An arginine on a loop of the target stands out at this binding site, with another right beside it and more along a nearby helix. The target is a MarR family transcriptional regulator from Lactobacillaceae, and the binder was a 75-residue minibinder. No experiment stands behind what follows: structures and affinities alike were computed.

Target sequence: MEDSQLLDEYVEIYMSAIKYVEDLVSQPTKAYKLSFEQFLIMKEIAEDSSVSLIDIAKKRGVTRGAISRQIRVLLKLDYISQSTDPSDRRRLILNLTPSGQQTVSELLPKVQERFSSWMMAFGKENAKQMLFLMNEFRQKVMAEEN

Starting binder sequence: EPPTNNEVAVQMHDIYFDLYDELEEEYDEEAMDILDEVLEDFIDEFDADPEAFLAGGGIAGFRRRLRRRFRRALR

Predicted complex (target, then binder):
Amino acid sequence: MEDSQLLDEYVEIYMSAIKYVEDLVSQPTKAYKLSFEQFLIMKEIAEDSSVSLIDIAKKRGVTRGAISRQIRVLLKLDYISQSTDPSDRRRLILNLTPSGQQTVSELLPKVQERFSSWMMAFGKENAKQMLFLMNEFRQKVMAEEN
Amino acid sequence: EPPTNNEVAVQMHDIYFDLYDELEEEYDEEAMDILDEVLEDFIDEFDADPEAFLAGGGIAGFRRRLRRRFRRALR
Repeated sequence: MEDSQLLDEYVEIYMSAIKYVEDLVSQPTKAYKLSFEQFLIMKEIAEDSSVSLIDIAKKRGVTRGAISRQIRVLLKLDYISQSTDPSDRRRLILNLTPSGQQTVSELLPKVQERFSSWMMAFGKENAKQMLFLMNEFRQKVMAEEN
Repeated sequence: EPPTNNEVAVQMHDIYFDLYDELEEEYDEEAMDILDEVLEDFIDEFDADPEAFLAGGGIAGFRRRLRRRFRRALR
């Protein structure tokens, strides 16, 4: 199989399948005026009370400014608050407000239900194999990028 | 009541974000990394000597000082 043919097939599958699953899983967030990315940011804040804006930017491979724009939306919606780390004021720490906490607790099971629906349609064993291969790709290819 | 050091530092971050949005239209990502470093330097200076920060204008003049040091660092 030619590498150029394999590339074309990869791109086609990514554009048709992966984007579809993302849209399917993310639909519940629209009722809360959130993008799926904004929801995932809030979920990460919920899971780590010491997470900083820089930590989120690094994890997602985006600039500090790109994350800042998402954070400003969440601040305006009153879903998060910010403070500095007492031991290092260069770190801007993010926390959920009571409204943000309630939003995550309502949204998470809805998002999980949509995910579970496609996993049932795809098949549990197929989903496990796909995750195994994606993790192999991450460990073998992405780790060499630094 | 005067702001706490934490509140001042949050204000410094907020001013940085506003300036970042303005400058990213003109500068590339590598240059904007320098702005990040300049912010961190100002915060470290604030932590070491808050009275000197206030004597230098405090929050009221911070956007201008941040922009000026950024431009100087680019040279």

At the start, the binder's first helix ran from the target's strand residues Q82, S83 and T84, past L92, to the helix bearing S68, R69 and R72. Its second helix faced the target's loop arginines, R89 and R90. A script chose the swaps, all in the binder, and each candidate was built on and compared with the best design so far, called the reference.

Introducing N5->L and D14->N into the first helix increased predicted affinity. Position 5 only grazed target R89 either way, and N14 kept the hydrogen bond that D14 had made to target Q82. An amide can donate as well as accept hydrogen bonds, which might suit a glutamine partner, but the contacts did not explain the gain. Both swaps entered the reference.

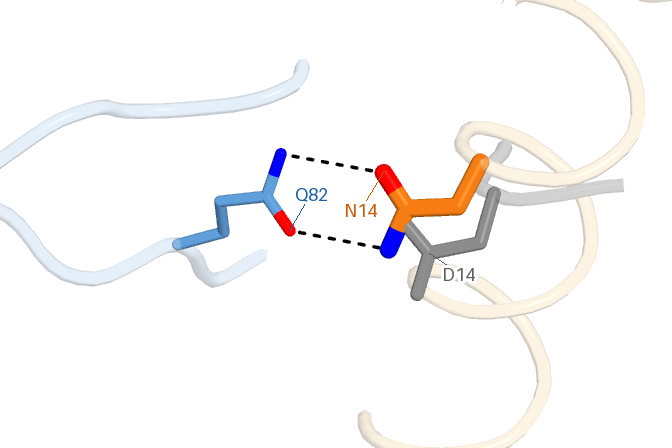
D14->N beside target Q82, with the old side chain gray, the new one orange and the target's residues blue. These views use one predicted model apiece and draw its polar contacts as dashes; the discussion ignores those that don't recur across predictions.

For the binder in complex with the target, A9->Q with E24->W was predicted to be strongly affinity-reducing. No reliable pose emerged, so only the old contacts offered clues. On the first helix, A9 had nestled against target T84 and R89, where glutamine may not fit, and E24 had formed a salt bridge with target R69, which tryptophan cannot do.

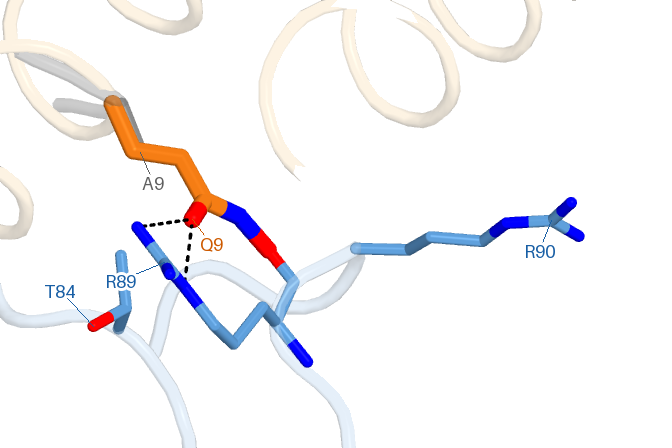
A9->Q with target T84, R89 and R90.

With the reference as the baseline, F17->L plus D47->E sharply lowered predicted affinity and left the pose uncertain. F17, midway along the first helix, had rested on target L53, S68 and L92, a largely nonpolar patch that leucine would cover less fully. D47, on the second helix, had paired with target R89; glutamate kept the charge but changed its reach.

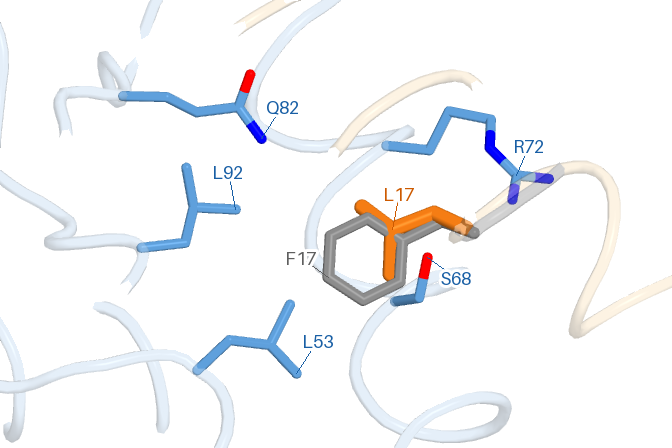
F17->L, laid onto the earlier pose, with target L53, S68, R72, Q82 and L92.

Introducing E1->G, F17->L and L54->Y greatly decreased predicted affinity. Again the binder could not be placed with confidence. Neither E1 at its tip nor L54 in its third helix had touched the target steadily, so the repeated loss of the F17 ring was the likeliest cause, though effects on the fold could not be excluded.

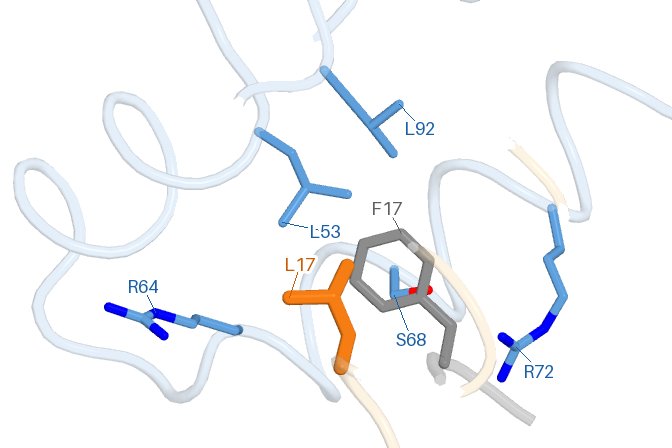
F17->L with target L53, R64, S68, R72 and L92.

The candidate carrying L5->F, Y16->E and F17->N was strongly affinity-reducing in the prediction, and had no dependable pose. L5 and Y16 had only brushed target R89 and R64, respectively. The more substantial change was probably at position 17, where a small polar amide would be a poor partner for the target's leucines.

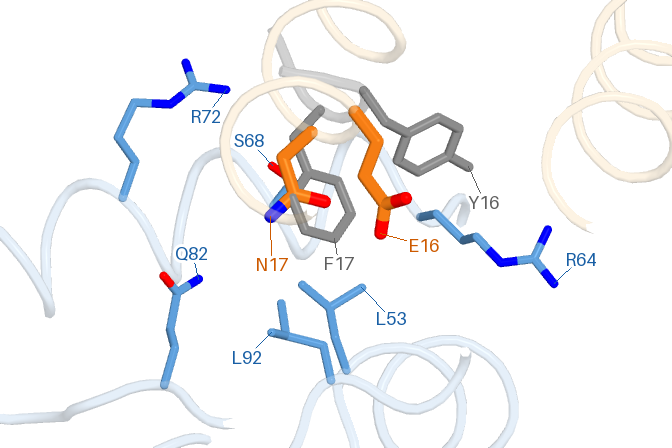
F17->N and Y16->E, laid onto the earlier pose, with target L53, R64, S68 and L92.

Against the reference, F17->Q with I43->W lowered predicted affinity by a wide margin. The pose was unresolved. Glutamine is longer than asparagine but still offers no ring to target L53 and L92. On the second helix, I43 had lain against target R89 and R90, and tryptophan may have been too bulky there.

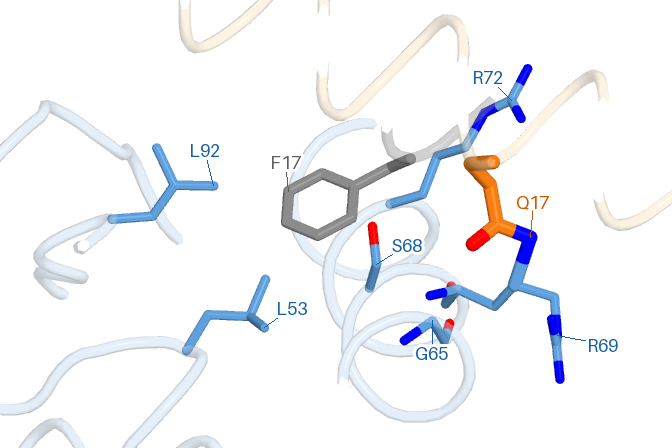
F17->Q among target L53, S68, R69, R72 and L92.

Introducing N6->T, N14->L and D36->Y caused a large drop in predicted affinity. N6, early in the first helix, had hydrogen-bonded to the backbone and side chain of target T84; T6 only skimmed that region. L14 touched target Q82 without the hydrogen bond. On the second helix, Y36 gave up a salt bridge with target R64 while lying against it and target L53, and bonded to the backbone of target R90.

Elsewhere, binder Y16 gained a hydrogen bond to target S68, while binder D21 lost its salt bridge with target R69. The new contacts apparently could not replace the polar ones lost.

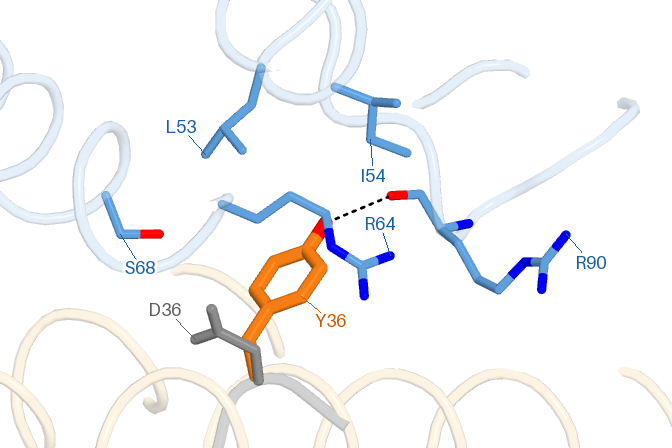
D36->Y, with the old binder laid onto the new pose, near target L53, R64 and R90.

For the complex, N14->H with E40->Q was predicted to reduce affinity severely, and no trustworthy pose was found. Histidine may not reproduce the geometry of the bond from N14 to target Q82. E40 had leaned on target R90 from the second helix, and glutamine removed a negative charge from an arginine-rich neighborhood. Either could have mattered.

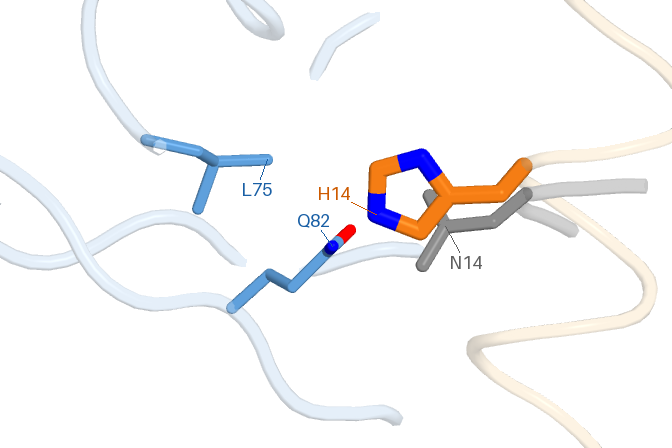
N14->H with target L75 and Q82.

Relative to the reference, L5->N plus D18->H kept predicted affinity near baseline. The restored N5 grazed target R89 just as leucine had, hinting that position 5 mattered little. On the first helix, H18 settled against target R72, which D18 had hardly reached in this reference, but the closer contact brought no evident benefit. Neither swap was kept.

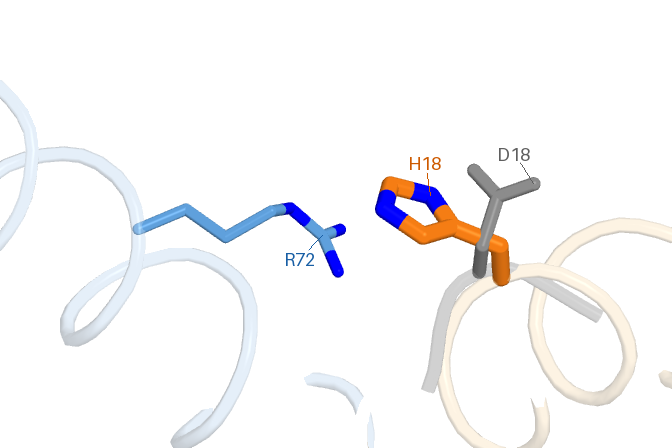
D18->H beside target R72.

Introducing N6->Y and Y16->D decreased predicted affinity steeply, leaving no credible pose. A large tyrosine would struggle to mimic the short-range hydrogen bonds from N6 to target T84. Aspartate at position 16 might seem a natural partner for target R64, but any attraction did not rescue this candidate.

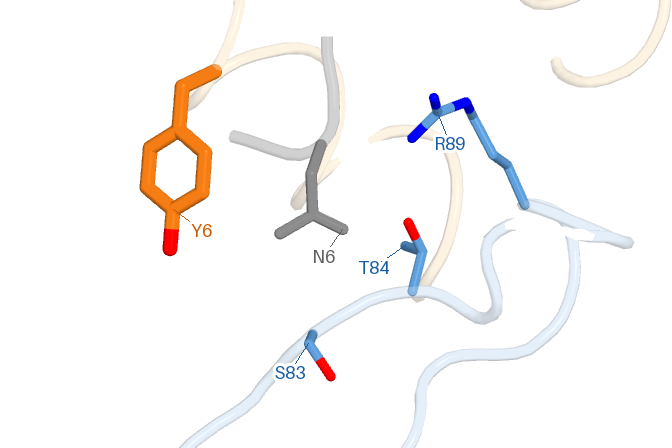
N6->Y, laid onto the earlier pose, with target S83, T84 and R89.

The combination of L5->M, N6->F and E24->D was modelled as strongly affinity-reducing. Its binding geometry remained uncertain. L5 had contributed little contact, but phenylalanine at position 6 has no side-chain group to hydrogen-bond with target T84, and the shorter acid at position 24 may have fallen short of target R69.

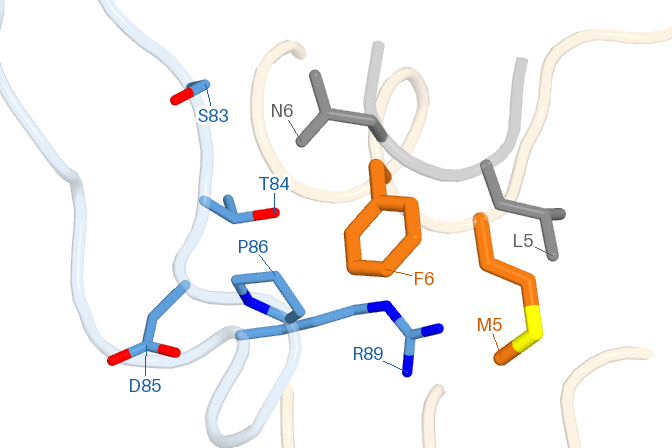
N6->F and L5->M with target S83, T84, P86 and R89.

With the reference as the baseline, N6->D plus D47->T left predicted affinity about level. Aspartate, nearly the same shape as asparagine, preserved the hydrogen bonds to target T84, suggesting that geometry counted for more than charge here. T47 lost the salt bridge and scarcely met target R89, so that pairing seemed dispensable in this setting. The reference stood.

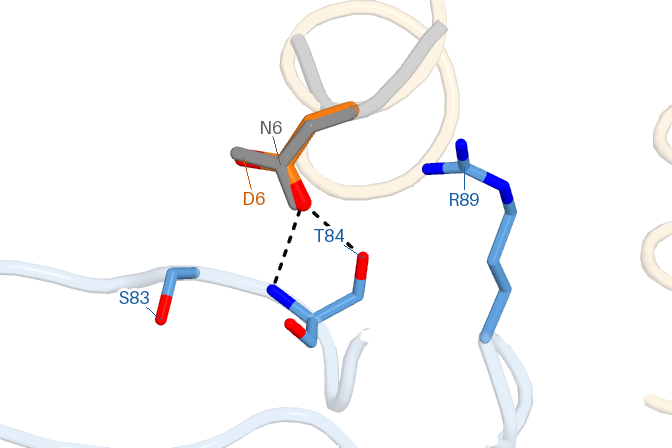
N6->D with target S83, T84 and R89.

Introducing N6->S and F17->D greatly decreased predicted affinity, with no convincing pose. Serine is polar but may be too short to bond with target T84 as asparagine had. Aspartate at position 17 would put a charge against target L53 and L92, where the phenyl ring had been.

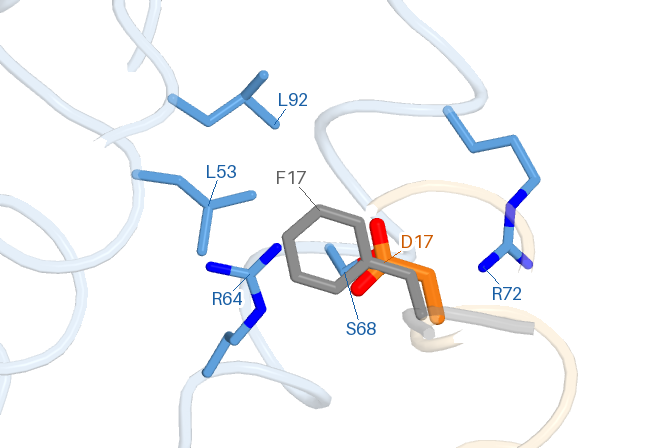
F17->D with target L53, R64, S68, R72 and L92.

For the binder in complex with the target, D33->E, E40->D and G56->A together were predicted to be affinity-enhancing. D40 stayed against target R90 and added a salt bridge with target R64, a plausible source of the gain. Position 33, also on the second helix, lost its faint touch on target R64. A56 made no steady target contact, though alanine may stabilize the third helix better than glycine. The swaps were not separated, and all three were carried forward.

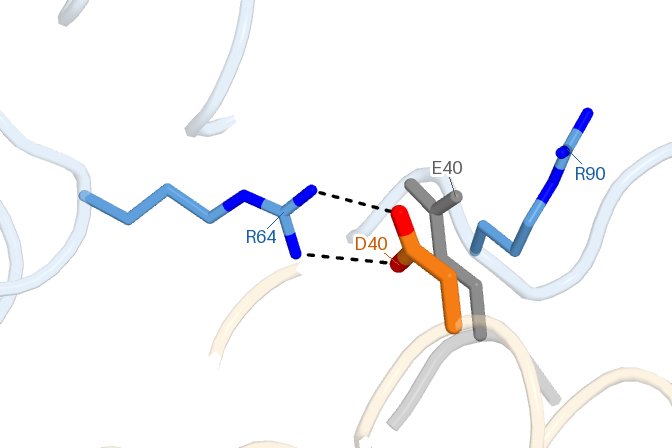
E40->D with target R64 and R90.

Against this new reference, N6->R with D40->S lowered predicted affinity markedly. R6 still bonded to the backbone of target T84 but lost its side chain and the contact with target S83. S40 touched target R90 but could not form the salt bridge with target R64. Binder A9, Y16 and Y20 also lost contacts while V10 gained one, suggesting that the first helix had shifted.

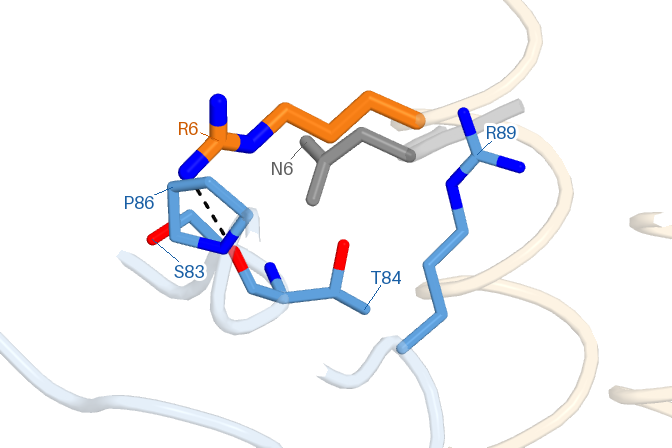
N6->R with target S83, T84, P86 and R89.

Introducing D18->S and D36->N left predicted affinity essentially unchanged. D18 had formed a salt bridge with target R72 in this reference, and serine gave it up. N36 remained against target R64 without the charge pairing, and binder F17 now touched that arginine too. Perhaps binder D21 and D40 were sufficient partners for these arginines. The swaps were not adopted.

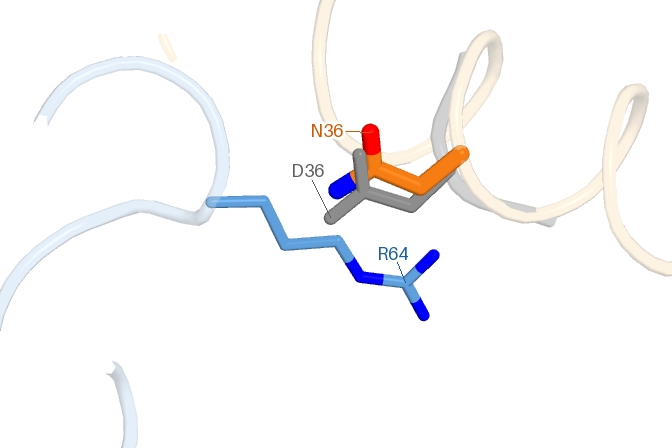
D36->N beside target R64.

The candidate with A9->R, F17->Q and Y20->F was predicted to be heavily affinity-reducing, and its pose was unreliable. Arginine at position 9 would bring bulk and like charge toward target R89, while glutamine again removed the ring at position 17. Y20, on the first helix, had lain over target G65 and hydrogen-bonded to target T63, a bond that phenylalanine's side chain cannot make.

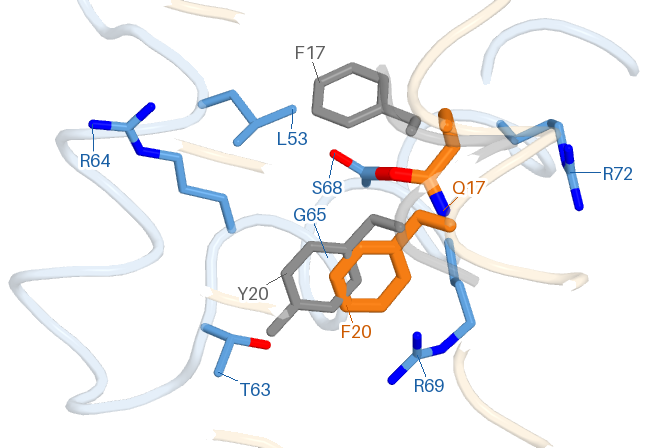
F17->Q and Y20->F with target L53, T63, G65 and S68.

Compared with the reference, D21->S plus D36->E held predicted affinity close to baseline. S21 surrendered the salt bridges with target R69 and R72. The longer E36 kept its salt bridge with target R64, bonded to that residue's backbone and reached target T63, while binder Y16 gained a bond to the backbone of target G65. Gains and losses may have cancelled, and the reference was retained.

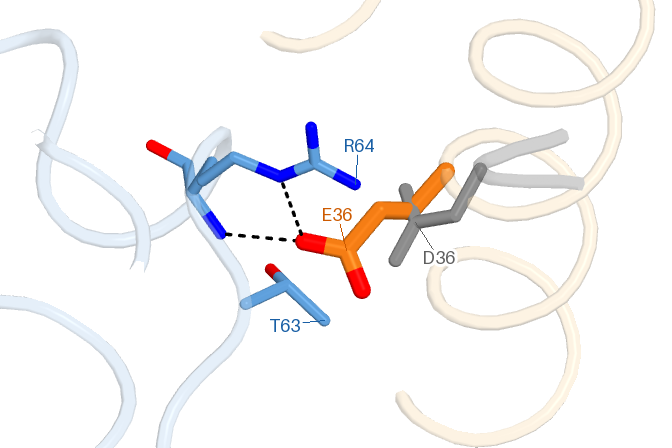
D36->E with target T63 and R64.

Introducing L39->F and F42->M into the second helix increased predicted affinity. L39 had only just reached target R64, and neither new side chain touched the target steadily. The contacts therefore did not explain the gain; better packing within the binder was one possibility. Both swaps were kept.

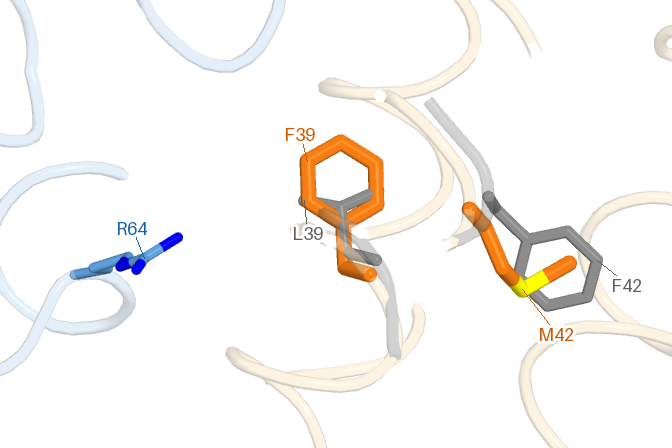
L39->F and F42->M near target R64.

That candidate was the best overall, with a confidently modelled interface and a predicted affinity far above the starting design's. It carried N5->L, D14->N, D33->E, L39->F, E40->D, F42->M and G56->A.

Final binder sequence: EPPTLNEVAVQMHNIYFDLYDELEEEYDEEAMEILDEVFDDMIDEFDADPEAFLAAGGIAGFRRRLRRRFRRALR

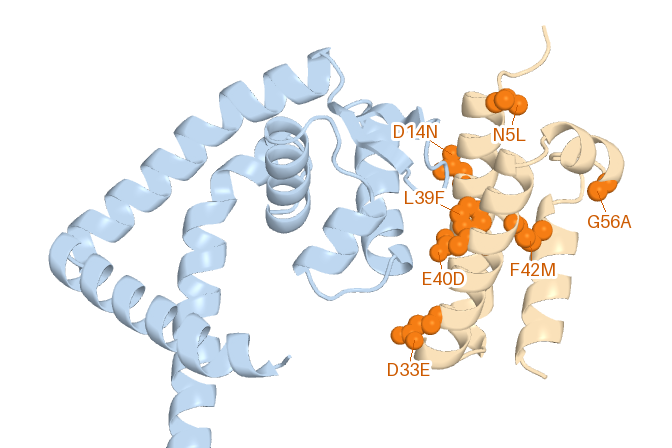
The final complex, with the target pale blue, the binder pale orange and the side chains that differ from the start as orange spheres.

Although no swap was tested alone, the predictions favor a consistent picture. The binder's first helix should keep phenylalanine at position 17, against target L53, S68 and L92, and asparagine or aspartate at position 6, bonding to target T84. Every candidate that departed from either fared far worse. Asparagine at 14 suits target Q82, and position 9 appears best kept small. Binder H13, which bonds to the backbone of target R89, and V10, against the target's strand, were never varied.

Around that center, the predictions favor acids facing the target's arginines: binder D21 and E24 toward R69, and D36, D40, D44 and D47 toward R64, R90 and R89. Some were negotiable, since candidates lacking the acid at 18, 21, 36 or 47 held level, whereas both that neutralized position 40 fell sharply. The changes to avoid are smaller or polar residues at 17, a different shape at 6 and, more tentatively, added bulk at 9 or 43, a replacement for E24, or loss of the charge at 40.